Tuning a nanobody interface against a DUF1878 protein

The starting design was a 120-residue nanobody, modelled with all three CDR loops against helices and adjoining loops of a DUF1878 domain-containing protein from Bacillaceae.

Target: MNTLETQEERIDRLELYVHLLRQLVIDQEEYSLWDWAMVNQLNNQQLHSIQQILKNSVLCLMNDELKTIPFEEVSRDLKEVLKTADCPNDDDAVKLLLNKAVKMTPYRRLQYYLD

Starting nanobody: EVQLVESGGGLVQPGGSLTLSCAASGSSSIFDEMAWYRQAPGKKRELVAEILVNGGTEYMDSVKGRFTISRDNAKNSVYLQMNSLRAEDTAVYYCAALNFDDLPPGYQHWGQGTLVTVSS

A model of the two together, with the target as the first chain:
Amino acid sequence: MNTLETQEERIDRLELYVHLLRQLVIDQEEYSLWDWAMVNQLNNQQLHSIQQILKNSVLCLMNDELKTIPFEEVSRDLKEVLKTADCPNDDDAVKLLLNKAVKMTPYRRLQYYLD
Amino acid sequence: EVQLVESGGGLVQPGGSLTLSCAASGSSSIFDEMAWYRQAPGKKRELVAEILVNGGTEYMDSVKGRFTISRDNAKNSVYLQMNSLRAEDTAVYYCAALNFDDLPPGYQHWGQGTLVTVSS
């Protein structure tokens, strides 16, 4: 650990390392939603909330005994999370988020909402 | 460290049946999604069936009606019942698992595979 470094200098160094590591990610499509989350500076709770909304949508799509969640409901729930962040929260933002998510293996079935 | 161990592979005649099992160890929680993949010689690995933690399933077209995937969440295990086996089902079958929040995303946990041979 560099003890001559201030906390602000440490944060700056770590942010540089994060930026450099983002450029080194081999499979950027499989990390697409997480990269979007970093660009929009989402915190852990905000990202977790988005992941839970998307996961629940996948679970309902995949189980014939459950109703598919209507797009308008998924979109509304995502917008409520985005409103707590300092980032875009309109229909275009939701579409962009979903386009990033469907590149990732766990969320690929959400293409249903983009067709 | 998560380990997936497959069993139940073997030699079977066309029209026969086999049950594959896969037990997971080293995980304190159940997986969001478990799947069976297969790889025949000279071909790329392909998804056969998958099952989500809530019991939702999906199958590749060529196995629908013949194969059934199931899971036991208490044992963190997944099974593949294979009926009406055909020569084209011959492959090494792999168990795989993922959690939606894993880093990296996607199927990160794989078994070593179990060989299924369908031959007269």

All structures and changes in binding described here were computed, not measured. Numbering runs sequentially along each chain, without an antibody scheme.

The binder's D32 formed a salt bridge with target K55, while its E33, E50 and E58 paired with the target's R108/R109 patch. In CDR2, L52 and N54 lay against target L59, M62 and N63. In CDR3, F100 sat among target K55, V58, P106 and Y107, and residues 103 to 105 covered target Y31 and W34. Each variant carried binder mutations made in the parent sequence, the best design up to that point, and was compared with it.

The first variant, D32P/L52H/L103Y, changed the aspartate paired with target K55, the leucine on target L59 and M62, and the leucine on target W34. It came out far behind in the prediction, with no reliable placement on the target. Losing a salt bridge while making two hydrophobic contacts more polar may have been responsible.

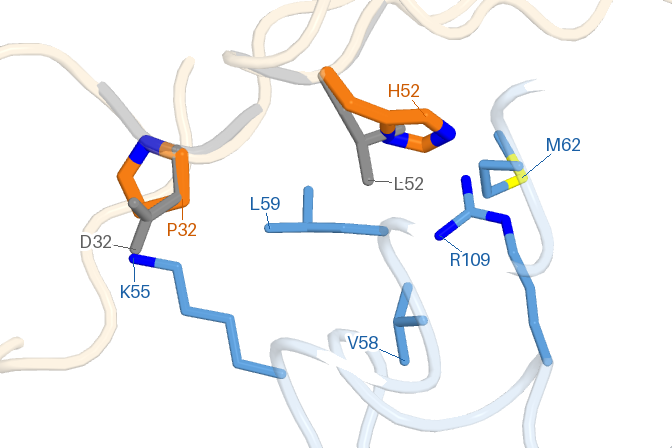
L52H and D32P are laid onto the parent's pose near target K55, L59 and M62, with old side chains gray, new ones orange and target residues blue. Only one of the repeated predictions is pictured each time, with dashes for its possible hydrogen bonds; the text counts only contacts that most of the models share.

In E58D/N99G/D101F, the glutamate had touched target M62 and R109, N99 had no lasting contact, and D101 had grazed target H48, Q51 and Q52. This was a much poorer predicted binder. Its position was uncertain, but phenylalanine may have been too bulky for that polar patch.

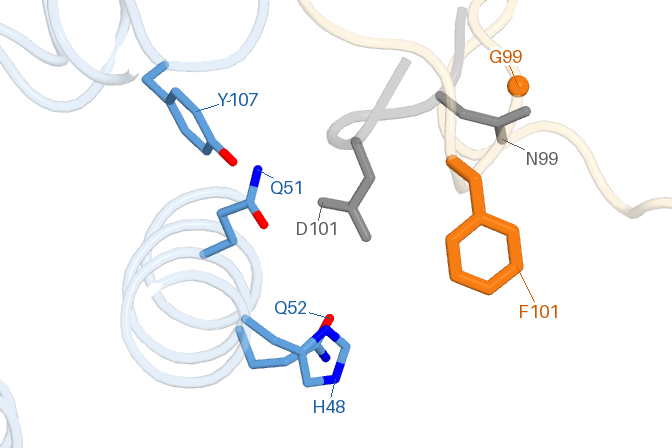
D101F and N99G are laid onto the parent's pose near target H48, Q51 and Q52.

L52F/F100Y enlarged the leucine on target L59 and M62 and added a hydroxyl to the ring among target K55, V58, P106 and Y107. The pair came out behind in the prediction. No dependable complex emerged, perhaps because one or both sites had little spare room.

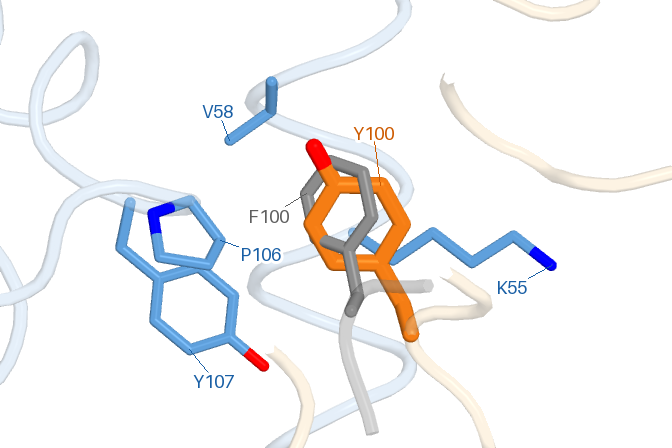
F100Y is shown among target K55, V58, P106 and Y107.

E58D/L103F/Y107F altered the residues resting on target M62 and R109, on target W34, and on target T105, respectively. It was a better predicted binder and became the parent sequence. Binder D58 and F107 kept the old contacts, F103 reached target Y31 as well as W34, and binder P105 gained contact with target P106. Broader aromatic packing was a plausible cause, although no mutation was tested alone.

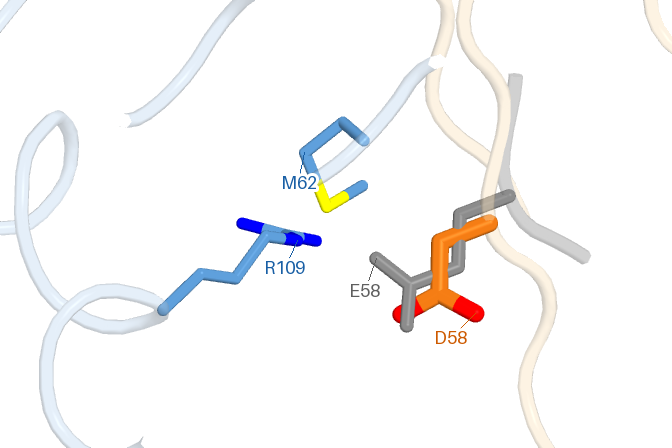
E58D is shown beside target M62 and R109.

G56Q/F103G/G106I removed the ring from target Y31 and W34 and gave side chains to two glycines, one skirting target M62 and N63, the other target E30, T105 and P106. The prediction put it far behind, without a trustworthy pose. Stripping the cover from the target's aromatic residues probably contributed.

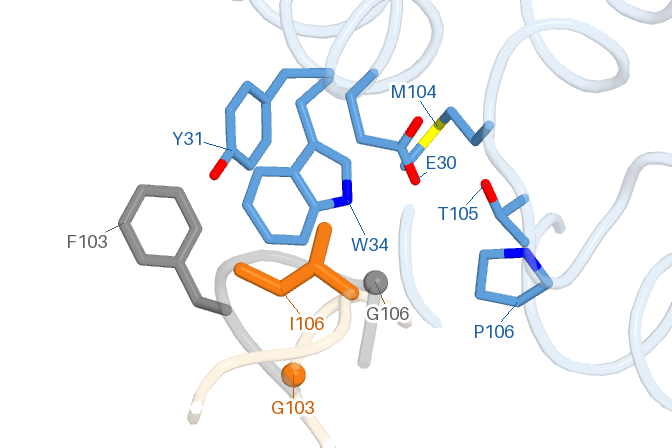
G106I and F103G are shown with target E30, Y31, W34 and T105.

E50W/L52Y/T57I replaced the partner of target R108 and R109, the leucine on target L59 and M62, and a threonine just reaching that methionine. A much poorer predicted binder resulted, and it could not be placed with confidence. The two large rings may have crowded a surface that had also lost a complementary charge.

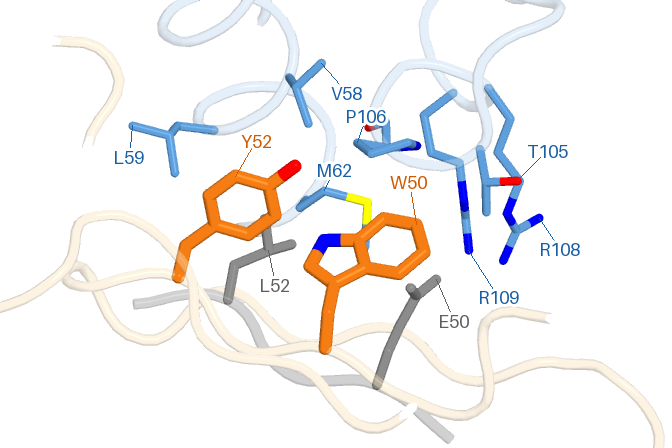
L52Y and E50W are shown with target L59, M62, R108 and R109.

In G55H/F103I/P105L, the glycine had brushed target N63, the phenylalanine had covered target Y31 and W34, and the proline had met target E30, W34, M104 and P106. The variant came out far behind in the prediction. H55 found no steady partner and I103 only grazed the target, while L105 lost target E30 but reached target Y107. Looser packing at binder position 103 was one likely cost.

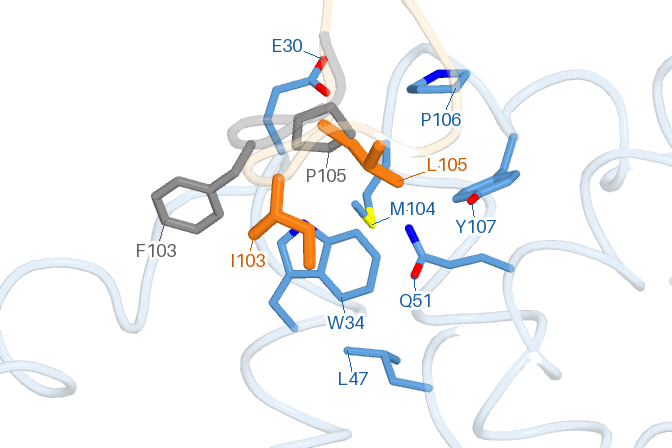
P105L and F103I are shown with target E30, W34, M104 and Y107.

L52I/G56N/F103Y reshaped the side chain on target L59 and M62, replaced the glycine near target M62 and N63, and added a hydroxyl to the ring on target Y31 and W34. It was a far poorer predicted binder. With no credible pose, there were no contacts to explain why.

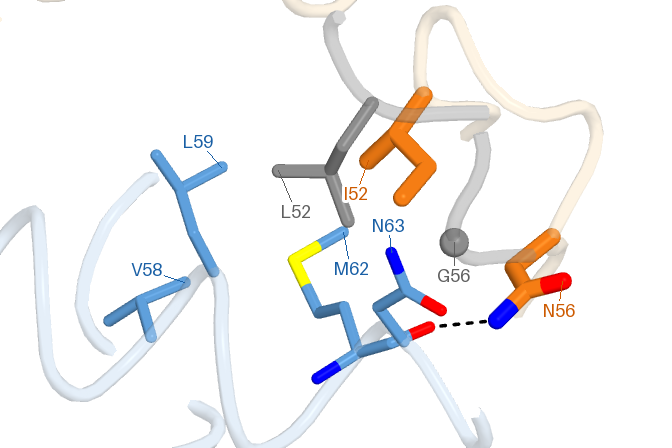
L52I and G56N are shown beside target V58, L59, M62 and N63.

F103L/P104G/G106E changed the ring on target Y31 and W34, the proline on that same tyrosine, and the glycine bordering target E30, T105 and P106. It came out behind in the prediction. L103 held target W34 by packing and a backbone hydrogen bond, but neither it nor G104 covered target Y31, and binder F100 lost target Y107. E106 lay near target E30, so charge repulsion may have compounded the lost packing.

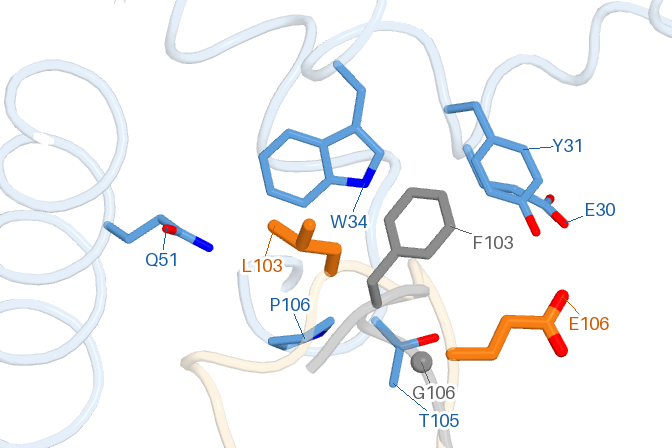
F103L and G106E are shown with target E30, Y31 and W34.

F103W/P104N/G106E replaced the same residues along target Y31, W34 and E30. This variant finished about level with the parent sequence in the prediction and was not kept. W103 lay against target W34, L47 and Q51, N104 made only glancing contact, and binder E106 and P105 hydrogen-bonded to target T105. These gains may have offset the lost packing on target Y31.

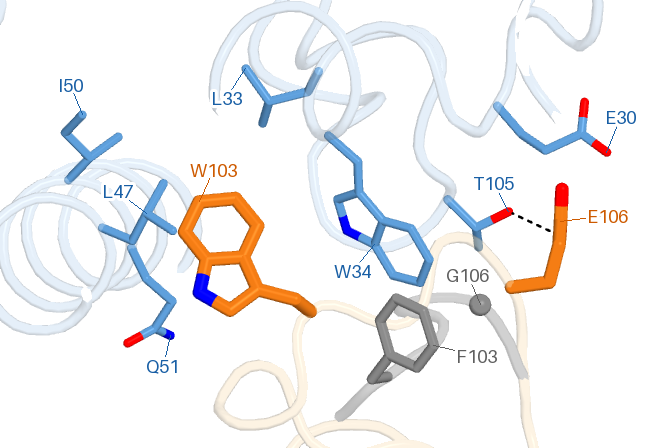
F103W and G106E are shown near target W34, L47, Q51 and T105, with the parent laid onto the new pose.

L98Q/G106Y/F107Y altered the leucine on target P106, the glycine near target E30, and the phenylalanine on target T105. It fell far behind in the prediction and had no well-defined pose. Since the starting binder had tolerated Y107, the polar glutamine or the bulk at position 106 seemed the likelier cause.

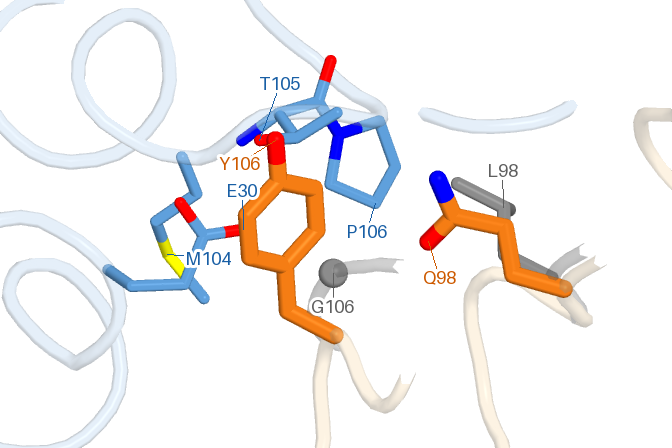
G106Y and L98Q are laid onto the parent's pose near target E30, T105 and P106.

In N54D/D58E/F100W, the asparagine had hydrogen-bonded to target L59 and N63, the aspartate had paired with target R109, and the ring had nestled among target K55, V58, P106 and Y107. This was a much poorer predicted binder, with an unresolved placement. Aspartate cannot donate asparagine's side-chain hydrogen bond to the target backbone, and tryptophan may have overfilled its site; either could have mattered.

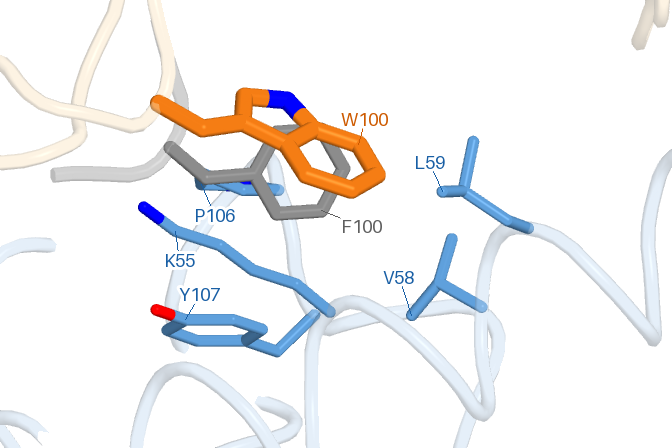
F100W is shown among target K55, V58, P106 and Y107.

G55I/F107M replaced the glycine at the edge of target N63 and the ring on target T105. The variant came out far behind in the prediction, lacking a reliable complex. A branched residue may have strained the CDR2 turn, or methionine may have packed less well than a ring.

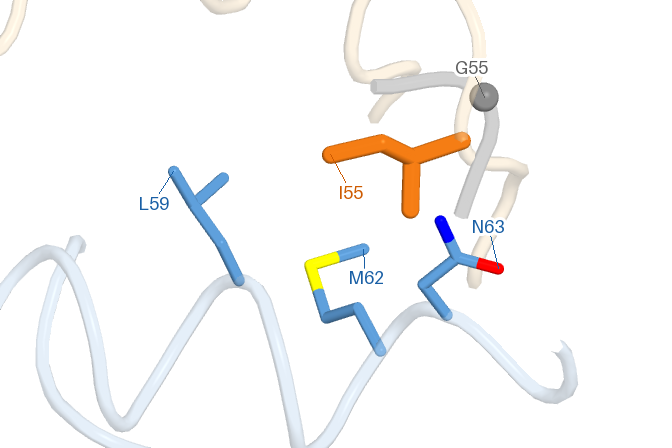
G55I is shown near target L59, M62 and N63.

T57I/D101G changed two peripheral residues, which had lightly touched target M62 and Q51, respectively. It came out ahead in the prediction and became the parent sequence. I57 made a backbone hydrogen bond with target M62, G101 only skimmed the surface, and binder P104 and P105 each lost some packing. Glycine may have let CDR3 settle differently, but the contacts did not clearly explain the gain.

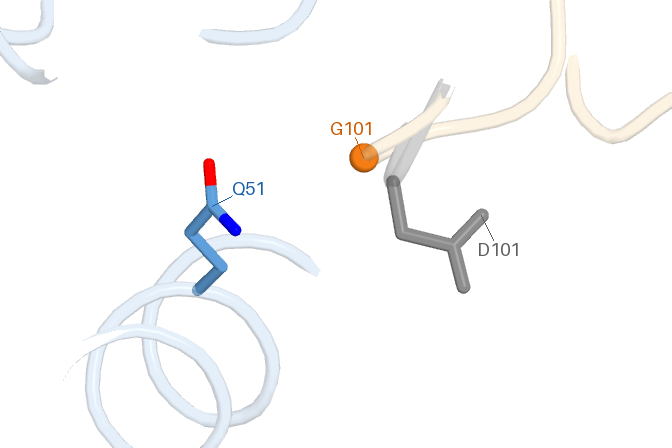
D101G is shown beside target Q51.

D58Q/G101L/G106Y replaced the partner of target M62 and R109, the glycine near target Q51, and the glycine whose backbone now bonded to target E30. The result was a far poorer predicted binder. L101 packed against target H48, Q51, Q52 and K55, but Q58 lost the salt bridge, Y106 made no lasting contact, and binder L98 and F100 lost packing. The added surface apparently could not repay these losses.

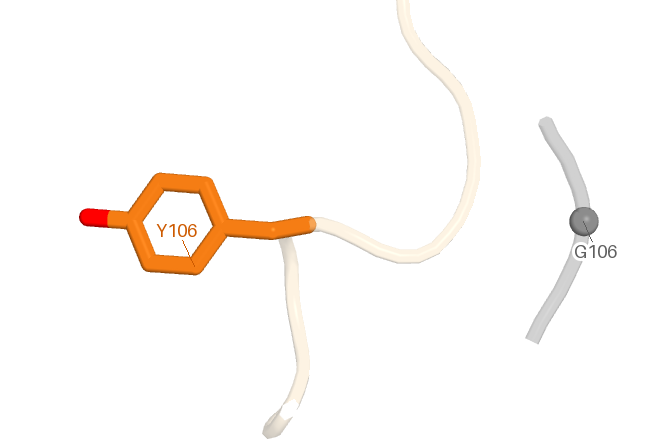
G106Y is shown with the parent laid onto the new pose and no target residue close enough to draw.

In E33L/V53D/I57T, the glutamate had paired with target R108, the valine had grazed target L59, and the isoleucine had bonded to the backbone of target M62. The prediction placed this variant behind. T57 kept that bond, showing that it did not require isoleucine, while L33 found no steady partner. The uncompensated loss of a salt bridge, or the new charge beside target L59, may have been the cost.

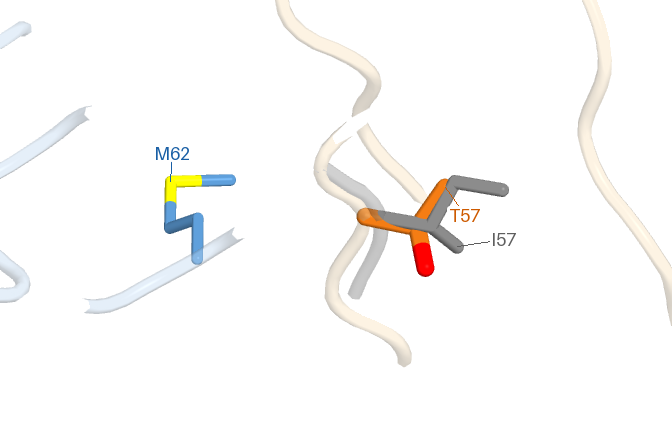
I57T is shown beside target M62.

E50Y/V53L/F107S changed the glutamate on target M62, R108 and R109, the valine near target L59, and the ring on target T105. It was a much poorer predicted binder and could not be positioned reliably. Removing both charge pairing and aromatic packing offered a likely explanation.

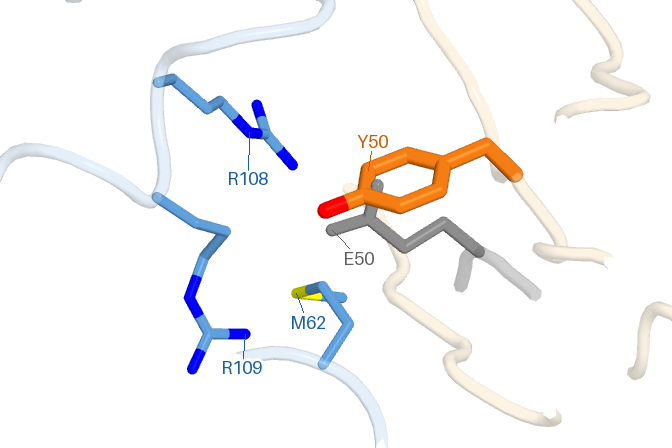
E50Y is shown with target M62, R108 and R109.

E33I/P104S/G106N replaced a partner of target R108, a proline now just brushing target Y31, and the glycine bonded to target E30. It came out ahead in the prediction and was kept. I33 packed against target P106, S104 made little contact, and N106 hydrogen-bonded to target E30 and T105. Binder F103 left target Y31 for L47 and H48 and gained a backbone hydrogen bond to target W34. Together these gains probably outweighed the losses, which included the salt bridge and the backbone bond of binder I57.

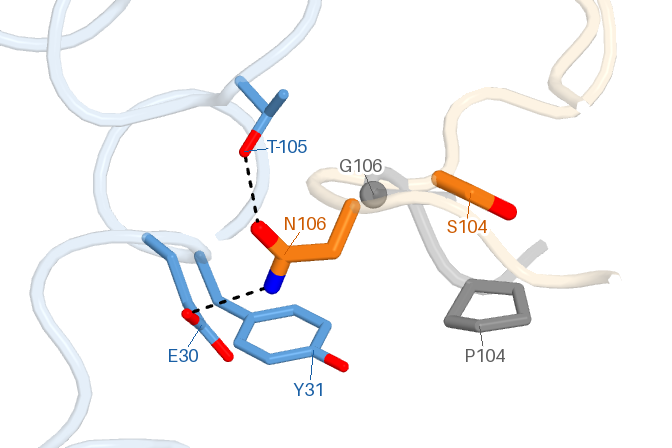
G106N and P104S are shown with target E30, Y31 and T105.

This variant was the best overall, a far better predicted binder than the starting design, with a confidently modelled interface. It carried E33I/T57I/E58D/D101G/L103F/P104S/G106N/Y107F.

Final nanobody: EVQLVESGGGLVQPGGSLTLSCAASGSSSIFDIMAWYRQAPGKKRELVAEILVNGGIDYMDSVKGRFTISRDNAKNSVYLQMNSLRAEDTAVYYCAALNFGDFSPNFQHWGQGTLVTVSS

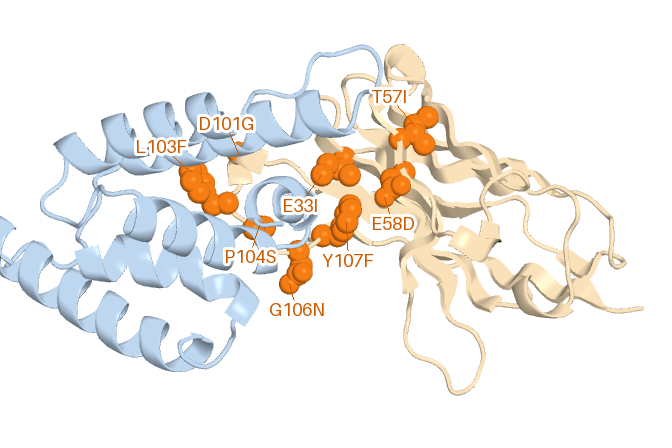
The final complex is shown with the target pale blue, the binder pale orange and side chains that differ from the start as orange spheres.

Because mutations always came in groups, the preferences at single positions remain inferences. The predictions favored a closely fitted hydrophobic center: binder L52 on target L59 and M62, binder F100 among target K55, V58, P106 and Y107, and binder I33 and L98 on target P106. Further along CDR3, they favored phenylalanine, or possibly tryptophan, at 103 against target W34, proline at 105, and a ring at 107 against target T105. Around this center, the binder's acidic D32, E50 and D58 matched target K55, R108 and R109, and its asparagines at 54 and 106 supplied hydrogen bonds.

The predictions disfavored variants that replaced binder L52, enlarged F100, removed the charge at 32, 50 or 58, gave side chains to G55 or G56, or put bulky hydrophobic or aromatic residues at 101 or 106. They favored keeping the central contacts and refining the residues around them.